Side-chain substitutions in a minibinder against a heme-degrading domain

The target was a heme-degrading domain-containing protein from the Terrabacteria group: MEQFVIDRAFIDRVTYALSLSAKHNVIGYELFLYGKTLLYYCDINLSIDKASWIERKRNSCIQFENSTLDLNIKNKGDLSEFYDKYGLNTEHYCLTPGSVPIFNEHNHCVGALTITGLTPEDDHRMALKVLGIEGGL

The starting minibinder, 78 residues long, was: GVDPEFVKRMLTRLAEHPTEEEVWNSRGPLEKLFEDPEAAREVLSGLSDETYDRAVRTIREYDPELASRLEEARRRLQ

Predicted structure:
């Protein structure tokens, strides 16, 4: 269900879905695949502080191959223990919801879709919706 | 327990960067702080009243119950 063929059609679908989401919401987003930022957007009305969370959410999602919502639940929100346990730089990681991993057809995590600008829970739900994963919205 | 220096830096960020994301990030560490009077005392002694008040105002915007608990913790240790 959560595996994708990562081809031009996938990129086009995600791009279109993101454009629709950004048309109706003040958000920022990043499509990160194979070590590259393929798409980045920051609404003119979104503060730099809110946009700055994109990198932190994405880094955690990629590092642990899990959504930042699920990472938050798994770690019971204990940021200090999370950072110490894994030797992480506190400025580049977080447990704040809004980043969802992208798995290819071989079940490898090859990237993440990250949303900011809504509530953290709604950021997560929007990322699922954009990817067409059940539970979006 | 929780590292008082981590919590002091976190509350300083909340005072300076009033975003819902930072409040979400603060919930776990603050729950640990509420359970650790020694750490709570160290945090209170290391922050100005202004920084503490600003952080509480940020938290109150998104999580009034958490803000009230943080105010209660300060009151108990004074």
């Amino acid at each position: 269900m959560e595996q994708f063929v990562i081809d031009r059609a996938f990129i086009d679908r995600v791009t279109y879905a993101l454009s629709l989401s950004a048309k109706h919401n003040v958000i920022g987003y990043e499509l990160f695949l194979y070590g590259k930022t393929l798409l980045y957007y920051c609404d003119i009305n979104l503060s730099i502080d809110k946009a700055s969370w994109i990198e932190r959410k994405r880094n955690s999602c990629i590092q642990f191959e899990n959504s930042t919502l699920d990472l938050n639940i798994k770690n019971k929100g204990d940021l200090s223990e999370f950072y110490d346990k894994y030797g992480l730089n506190t400025e580049h990681y977080c447990l704040t919801p809004g980043s969802v991993p992208i798995f290819n057809e071989h079940n490898h995590c090859v990237g993440a879709l990250t949303i900011t600008g809504l509530t953290p829970e709604d950021d997560h739900r929007m990322a699922l919706k954009v990817l067409g994963i059940e539970g979006g919205l | 327990g929780v590292d008082p220096e981590f919590v002091k830096r976190m509350l300083t960020r909340l005072a300076e960067h009033p975003t819902e994301e930072e409040v979400w990030n603060s919930r776990g560490p603050l729950e640990k702080l509420f359970e650790d009077p020694e750490a709570a005392r160290e945090v209170l002694s290391g922050l100005s009243d202004e920084t503490y008040d600003r952080a509480v105002r940020t938290i109150r915007e998104y999580d009034p119950e958490l803000a009230s608990r943080l105010e209660e913790a300060r009151r108990r240790l004074q």

The target site combined helical residues, including D49, K50, W53, L79, S80, Y83, P120, E121 and D123, with loop residues such as G77, D78, T96 and P97, and the strand residue T116. It thus offered charged, polar and hydrophobic groups close together.

All structures and binding outcomes here came from computation, and none was measured. Each step made substitutions in the parent, meaning the best binder so far, and was judged against it. The starting binder could not be placed reliably on the target.

Step 1. E21M/E22D altered neighboring glutamates in the binder's second helix, neither with a known partner. The pair was expected to reduce affinity. The variant also lacked a dependable pose, so contacts could not explain the result.

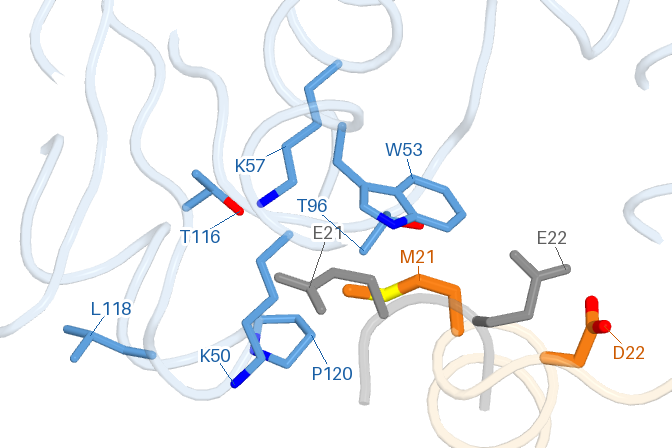
E21M/E22D is shown near target K50, W53 and T96, with old side chains gray, new ones orange and target residues blue. Throughout, dashed lines are the polar contacts of just the one model drawn; some don't hold up in repeat predictions, and the text doesn't count them.

Step 2. H17N/E20D replaced a loop histidine and shortened an acid in the second helix, again with no established contacts. Expected affinity fell. Placement stayed uncertain, leaving no structural explanation, and the starting binder remained the parent.

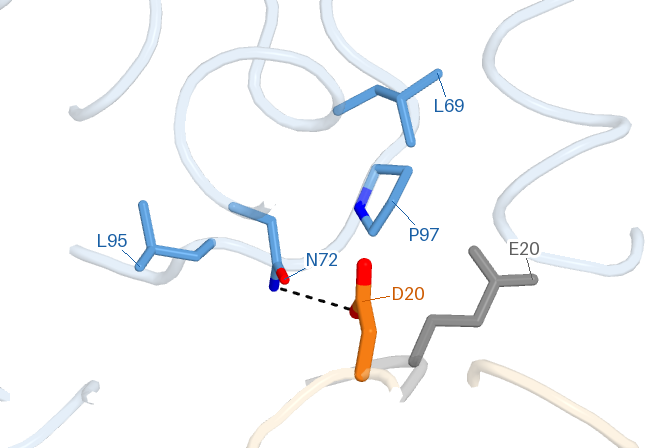
E20D is shown with target L69, N72, L95 and P97, the parent laid onto the variant's pose.

Step 3. E20D/E21G shortened one unplaced glutamate and removed the side chain of the next. This combination was expected to reduce affinity. No reliable pose emerged. Glycine tends to destabilize helices, but that was only a possible cause.

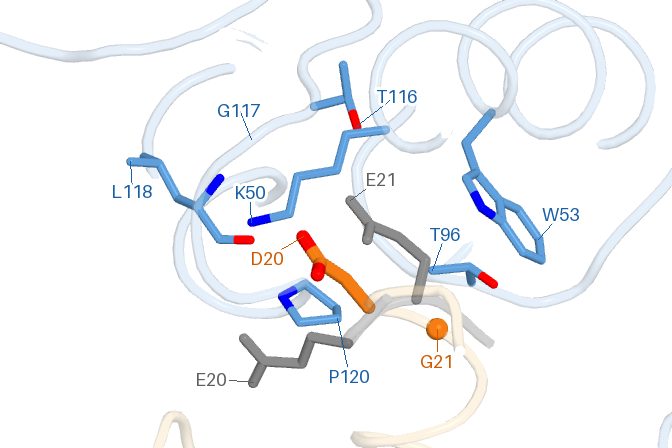
E20D/E21G is shown with target K50, W53, T96 and P120.

Step 4. E21R reversed the charge at binder position 21, whose partners were still undefined. A reduction in affinity was predicted. The arginine variant could not be placed with confidence either, and it was set aside.

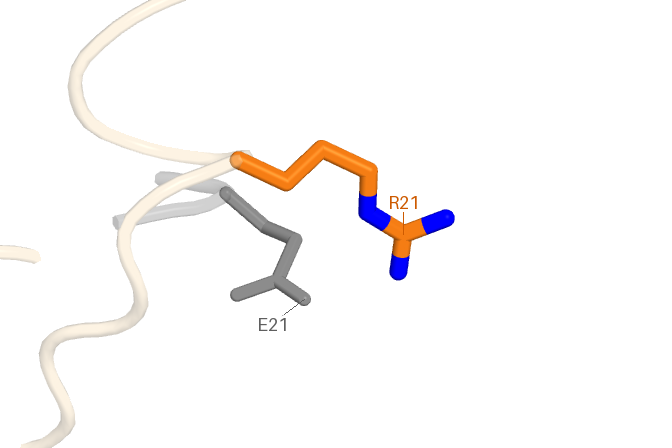
E21R is shown with the parent laid onto the variant's pose and no target residue close enough to draw.

Step 5. W24Y/N25D changed an aromatic residue and an amide in the second helix, neither with assignable contacts. The pair was expected to enhance affinity greatly and became the parent. A credible pose appeared, with Y24 lying against target P97, P120 and E121 and hydrogen bonding to E121. Binder D25 met target L79 and T96, hydrogen bonding to the threonine's side chain and backbone. Rings stack well against prolines and carboxylates readily accept hydrogen bonds, so either substitution could have anchored the helix.

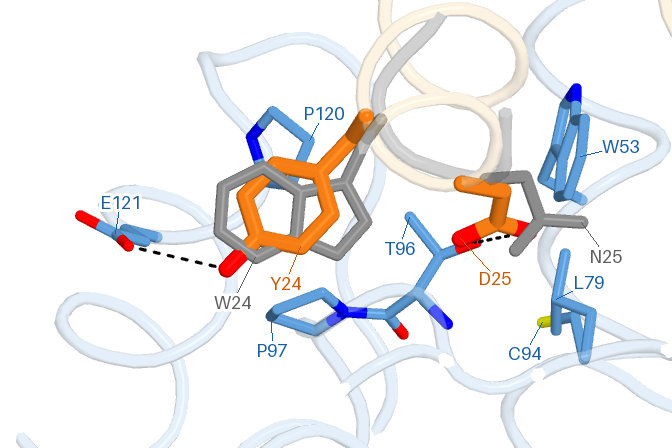
W24Y/N25D is shown with target L79, T96, P97, P120 and E121.

Step 6. G1S/T19S changed the binder's first residue, which made no lasting contact, and a loop threonine that rested against target D49 and K50 and hydrogen bonded to W53. Expected affinity rose, and both were kept. S1 remained free, while S19 only grazed target D49 and W53. Binder E20 gained a salt bridge to target K50, but other contacts disappeared, including those of binder H17 with target D49 and binder E21 with target K57. The contacts gave no clear reason for the gain.

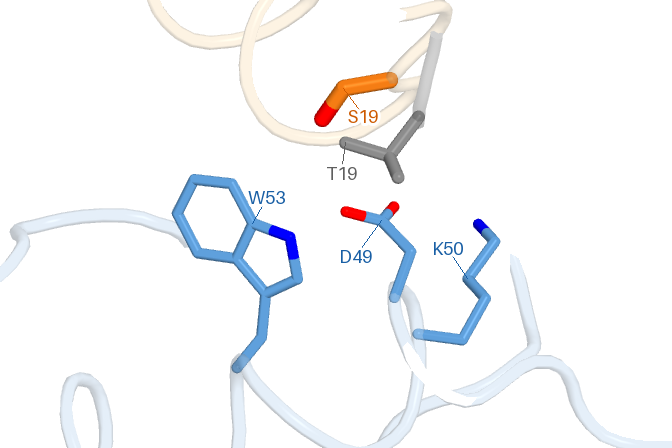
T19S is shown with target D49, K50 and W53.

Step 7. E21R/G28L made two changes in the second helix. Binder E21 had formed a salt bridge with target K50 and touched W53 and T96, though it sat near the acidic D49 and D123; binder G28 had brushed target G77. The pair was expected to reduce affinity sharply, and the pose became unreliable. Arginine may have been repelled by K50, or leucine may have lacked room.

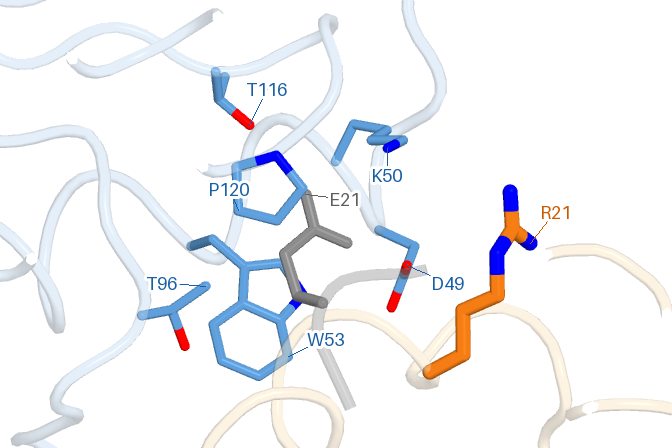
E21R is shown with target D49, K50, W53 and T96, the variant laid onto the parent's pose.

Step 8. D25T/P29L replaced the aspartate hydrogen bonded to target T96 and a second-helix proline that skimmed target G77. The prediction was for reduced affinity. T25 touched target L95 and T96 without the hydrogen bond, and L29 added no new contact. Losing that polar link was a plausible cause, though neither substitution was tested alone.

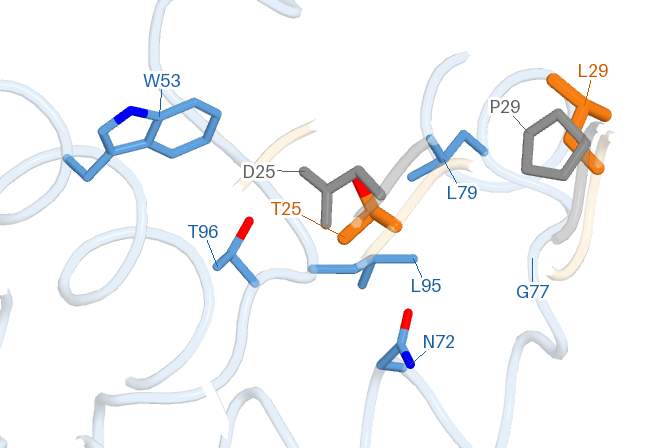
D25T/P29L is shown with target G77, L79, L95 and T96.

Step 9. F6H/E21Y replaced a first-helix phenylalanine nestled against target L79, S80 and Y83, along with the glutamate paired with target K50. A large drop in affinity was expected. H6 retained only S80. Y21 made broad contact, including hydrogen bonds to target T116, D123 and the backbone of G117 and L118, but could form no salt bridge. These additions apparently failed to offset the lost hydrophobic contact, the lost charge pair, or both.

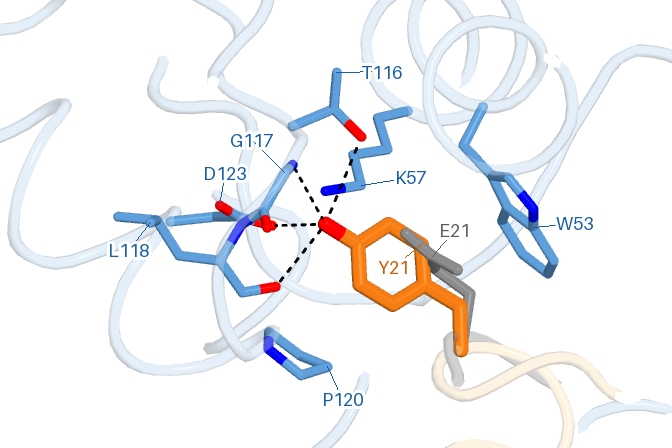
E21Y is shown with target W53, T116, G117, L118 and D123.

Step 10. P29N replaced the proline that had only glancing contact with target G77. This substitution was expected to enhance affinity and was carried forward. N29 hydrogen bonded to target D78 and S80 and to the backbone of L79 and S80. An amide can both donate and accept hydrogen bonds, which probably suited this polar edge in a way that proline and leucine could not.

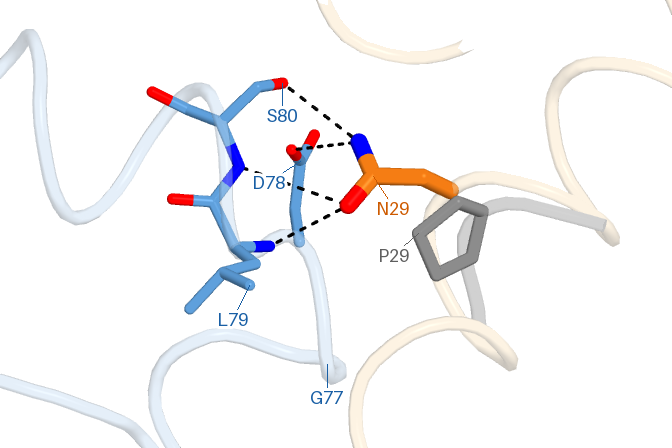
P29N is shown with target G77, D78, L79 and S80.

Step 11. F6Q/P18H exchanged the ring lying against target L79, S80 and Y83 and a loop proline in faint contact with target D49. Together they were expected to reduce affinity severely. The binder no longer had a trustworthy pose. As in step 9, a more polar residue at position 6 accompanied a large loss, suggesting a need for hydrophobic contact, although P18H could have contributed.

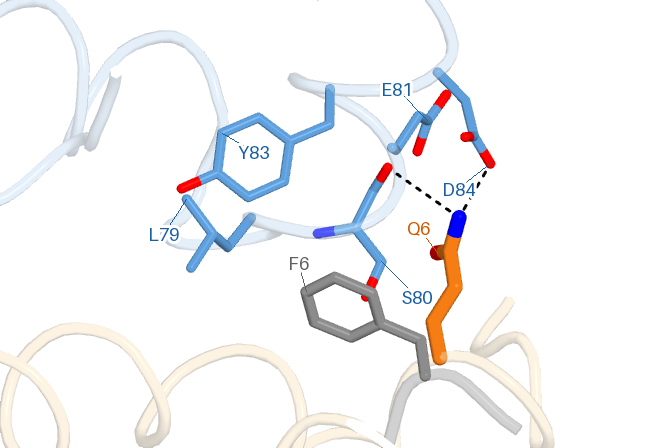
F6Q is shown with target L79, S80 and Y83.

Step 12. D3M/E22R changed a first-helix aspartate at the fringe of target S80 and a second-helix glutamate leaning on target W53. Enhanced affinity was expected, and this variant became the parent. M3 remained peripheral, whereas R22 kept the W53 contact and formed a salt bridge with target D49. That charge match probably helped, even though binder E20 lost its bridge to target K50.

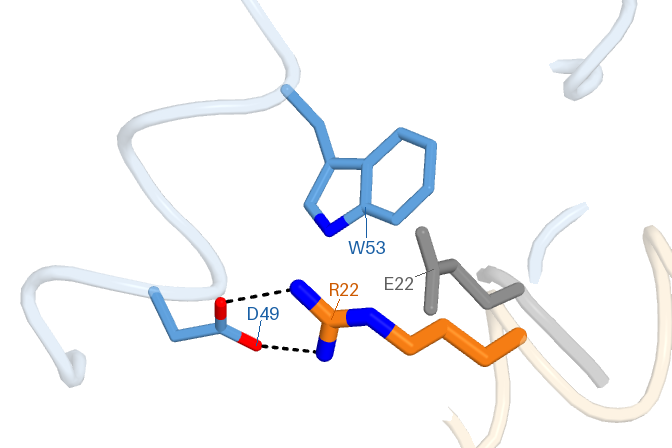
E22R is shown with target D49 and W53.

Step 13. E21K reversed the charge of the glutamate that bridged to target K50, touched W53 and T96, and lay near D123. Expected affinity fell steeply, and the pose could no longer be trusted. This lone substitution showed the importance of position 21. Pairing with K50 seemed to matter more than avoiding the like charge of D123.

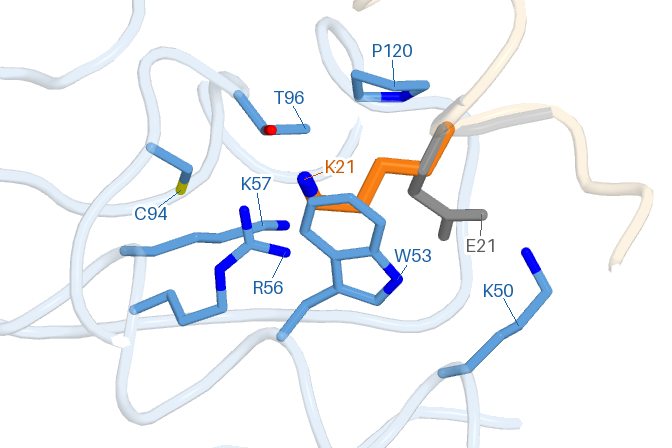
E21K is shown with target K50, W53 and T96, the variant laid onto the parent's pose.

Step 14. D25E/N29Q lengthened two binder side chains by a methylene each. D25 had touched target W53 and L79 and hydrogen bonded to T96, while N29 had bonded to target D78, S80 and the L79 backbone. The pair was expected to reduce affinity substantially. E25 left T96 and formed a salt bridge with target R56; Q29 kept bonds to target L79 and S80 but lost D78. Despite unchanged functional groups, the extra reach probably fitted less well at one or both positions.

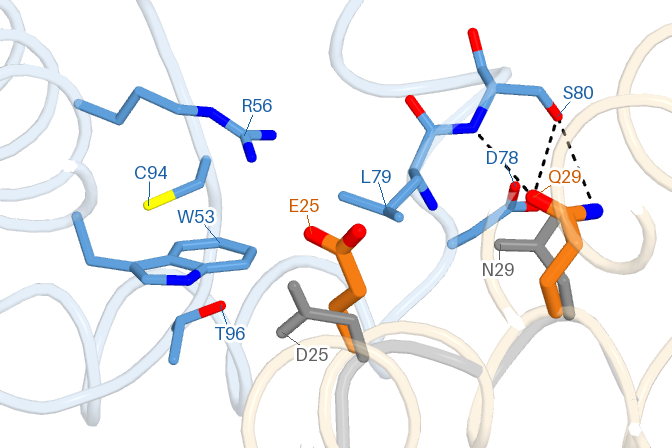
D25E/N29Q is shown with target R56, D78, L79, S80 and T96.

Step 15. R22A truncated the arginine that paired with target D49 and rested against W53. On its own, this was expected to reduce affinity. A22 still touched W53 but had no charge to offer D49. Binder E20 regained its bridge to target K50, apparently without compensating, which supported a real role for arginine in the step 12 gain.

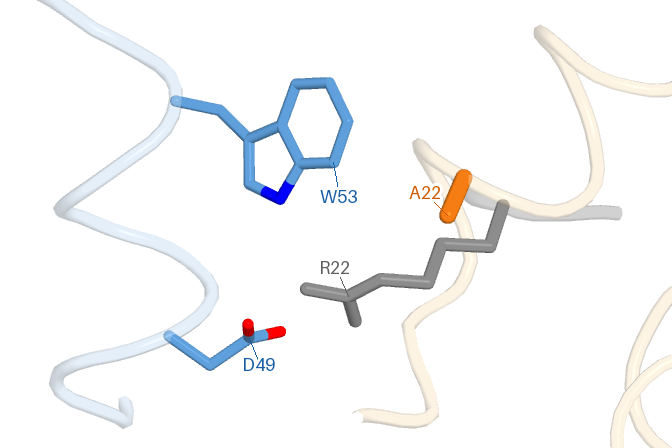
R22A is shown with target D49 and W53.

Step 16. R22M/D25E replaced the partner of target D49 and lengthened the aspartate bonded to target T96. Expected affinity declined, so the parent stood. M22 touched target W53 without a salt bridge, while E25 this time kept hydrogen bonds to target T96 and added one to the L95 backbone. Glutamate could therefore reach T96, making the missing positive charge the likelier cause.

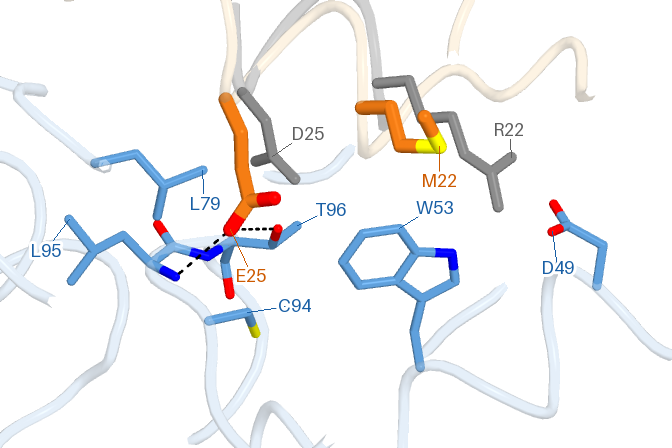
R22M/D25E is shown with target D49, W53, L95 and T96.

The best design overall came from step 12 and carried G1S/D3M/T19S/E22R/W24Y/N25D/P29N. It had a confidently modelled interface and was expected to have far higher affinity than the starting binder.

Its sequence was: SVMPEFVKRMLTRLAEHPSEERVYDSRGNLEKLFEDPEAAREVLSGLSDETYDRAVRTIREYDPELASRLEEARRRLQ

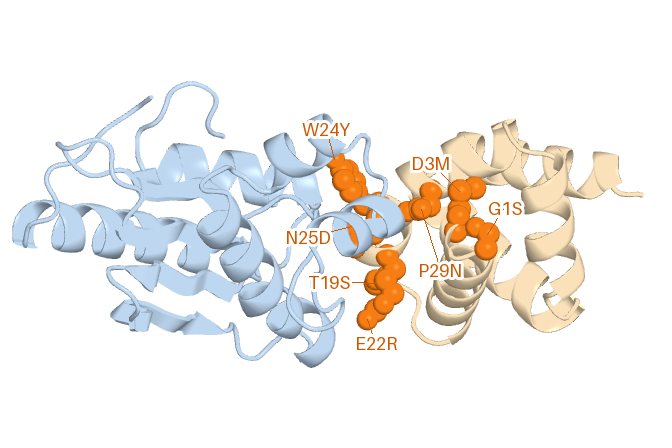
The final complex is shown with the target pale blue, the binder pale orange and side chains that differ from the start as orange spheres.

For this target, the predictions favored a second helix presenting matched charges and short polar groups. Binder E21 supplied an acid for target K50, R22 a base for target D49, and N29 an amide for target D78, L79 and S80. These positions had the clearest support, each from a single substitution. Binder Y24 supplied a hydrogen-bonding ring for target P97, P120 and E121, and D25 a short acid for target T96, although their contributions were never separated.

On the first helix, the predictions favored hydrophobic F6 against target L79 and Y83, with M10 also meeting L79. Untested binder K32 paired with target D78, and binder E20 lay against target T119 and P120.

The clearest things to avoid were a positive charge at binder position 21 and loss of the positive charge at 22. Evidence from paired substitutions also argued against polar residues at 6 and against lengthening 25 and 29 together. Overall, the predictions favored keeping complementary partners over simply adding contacts.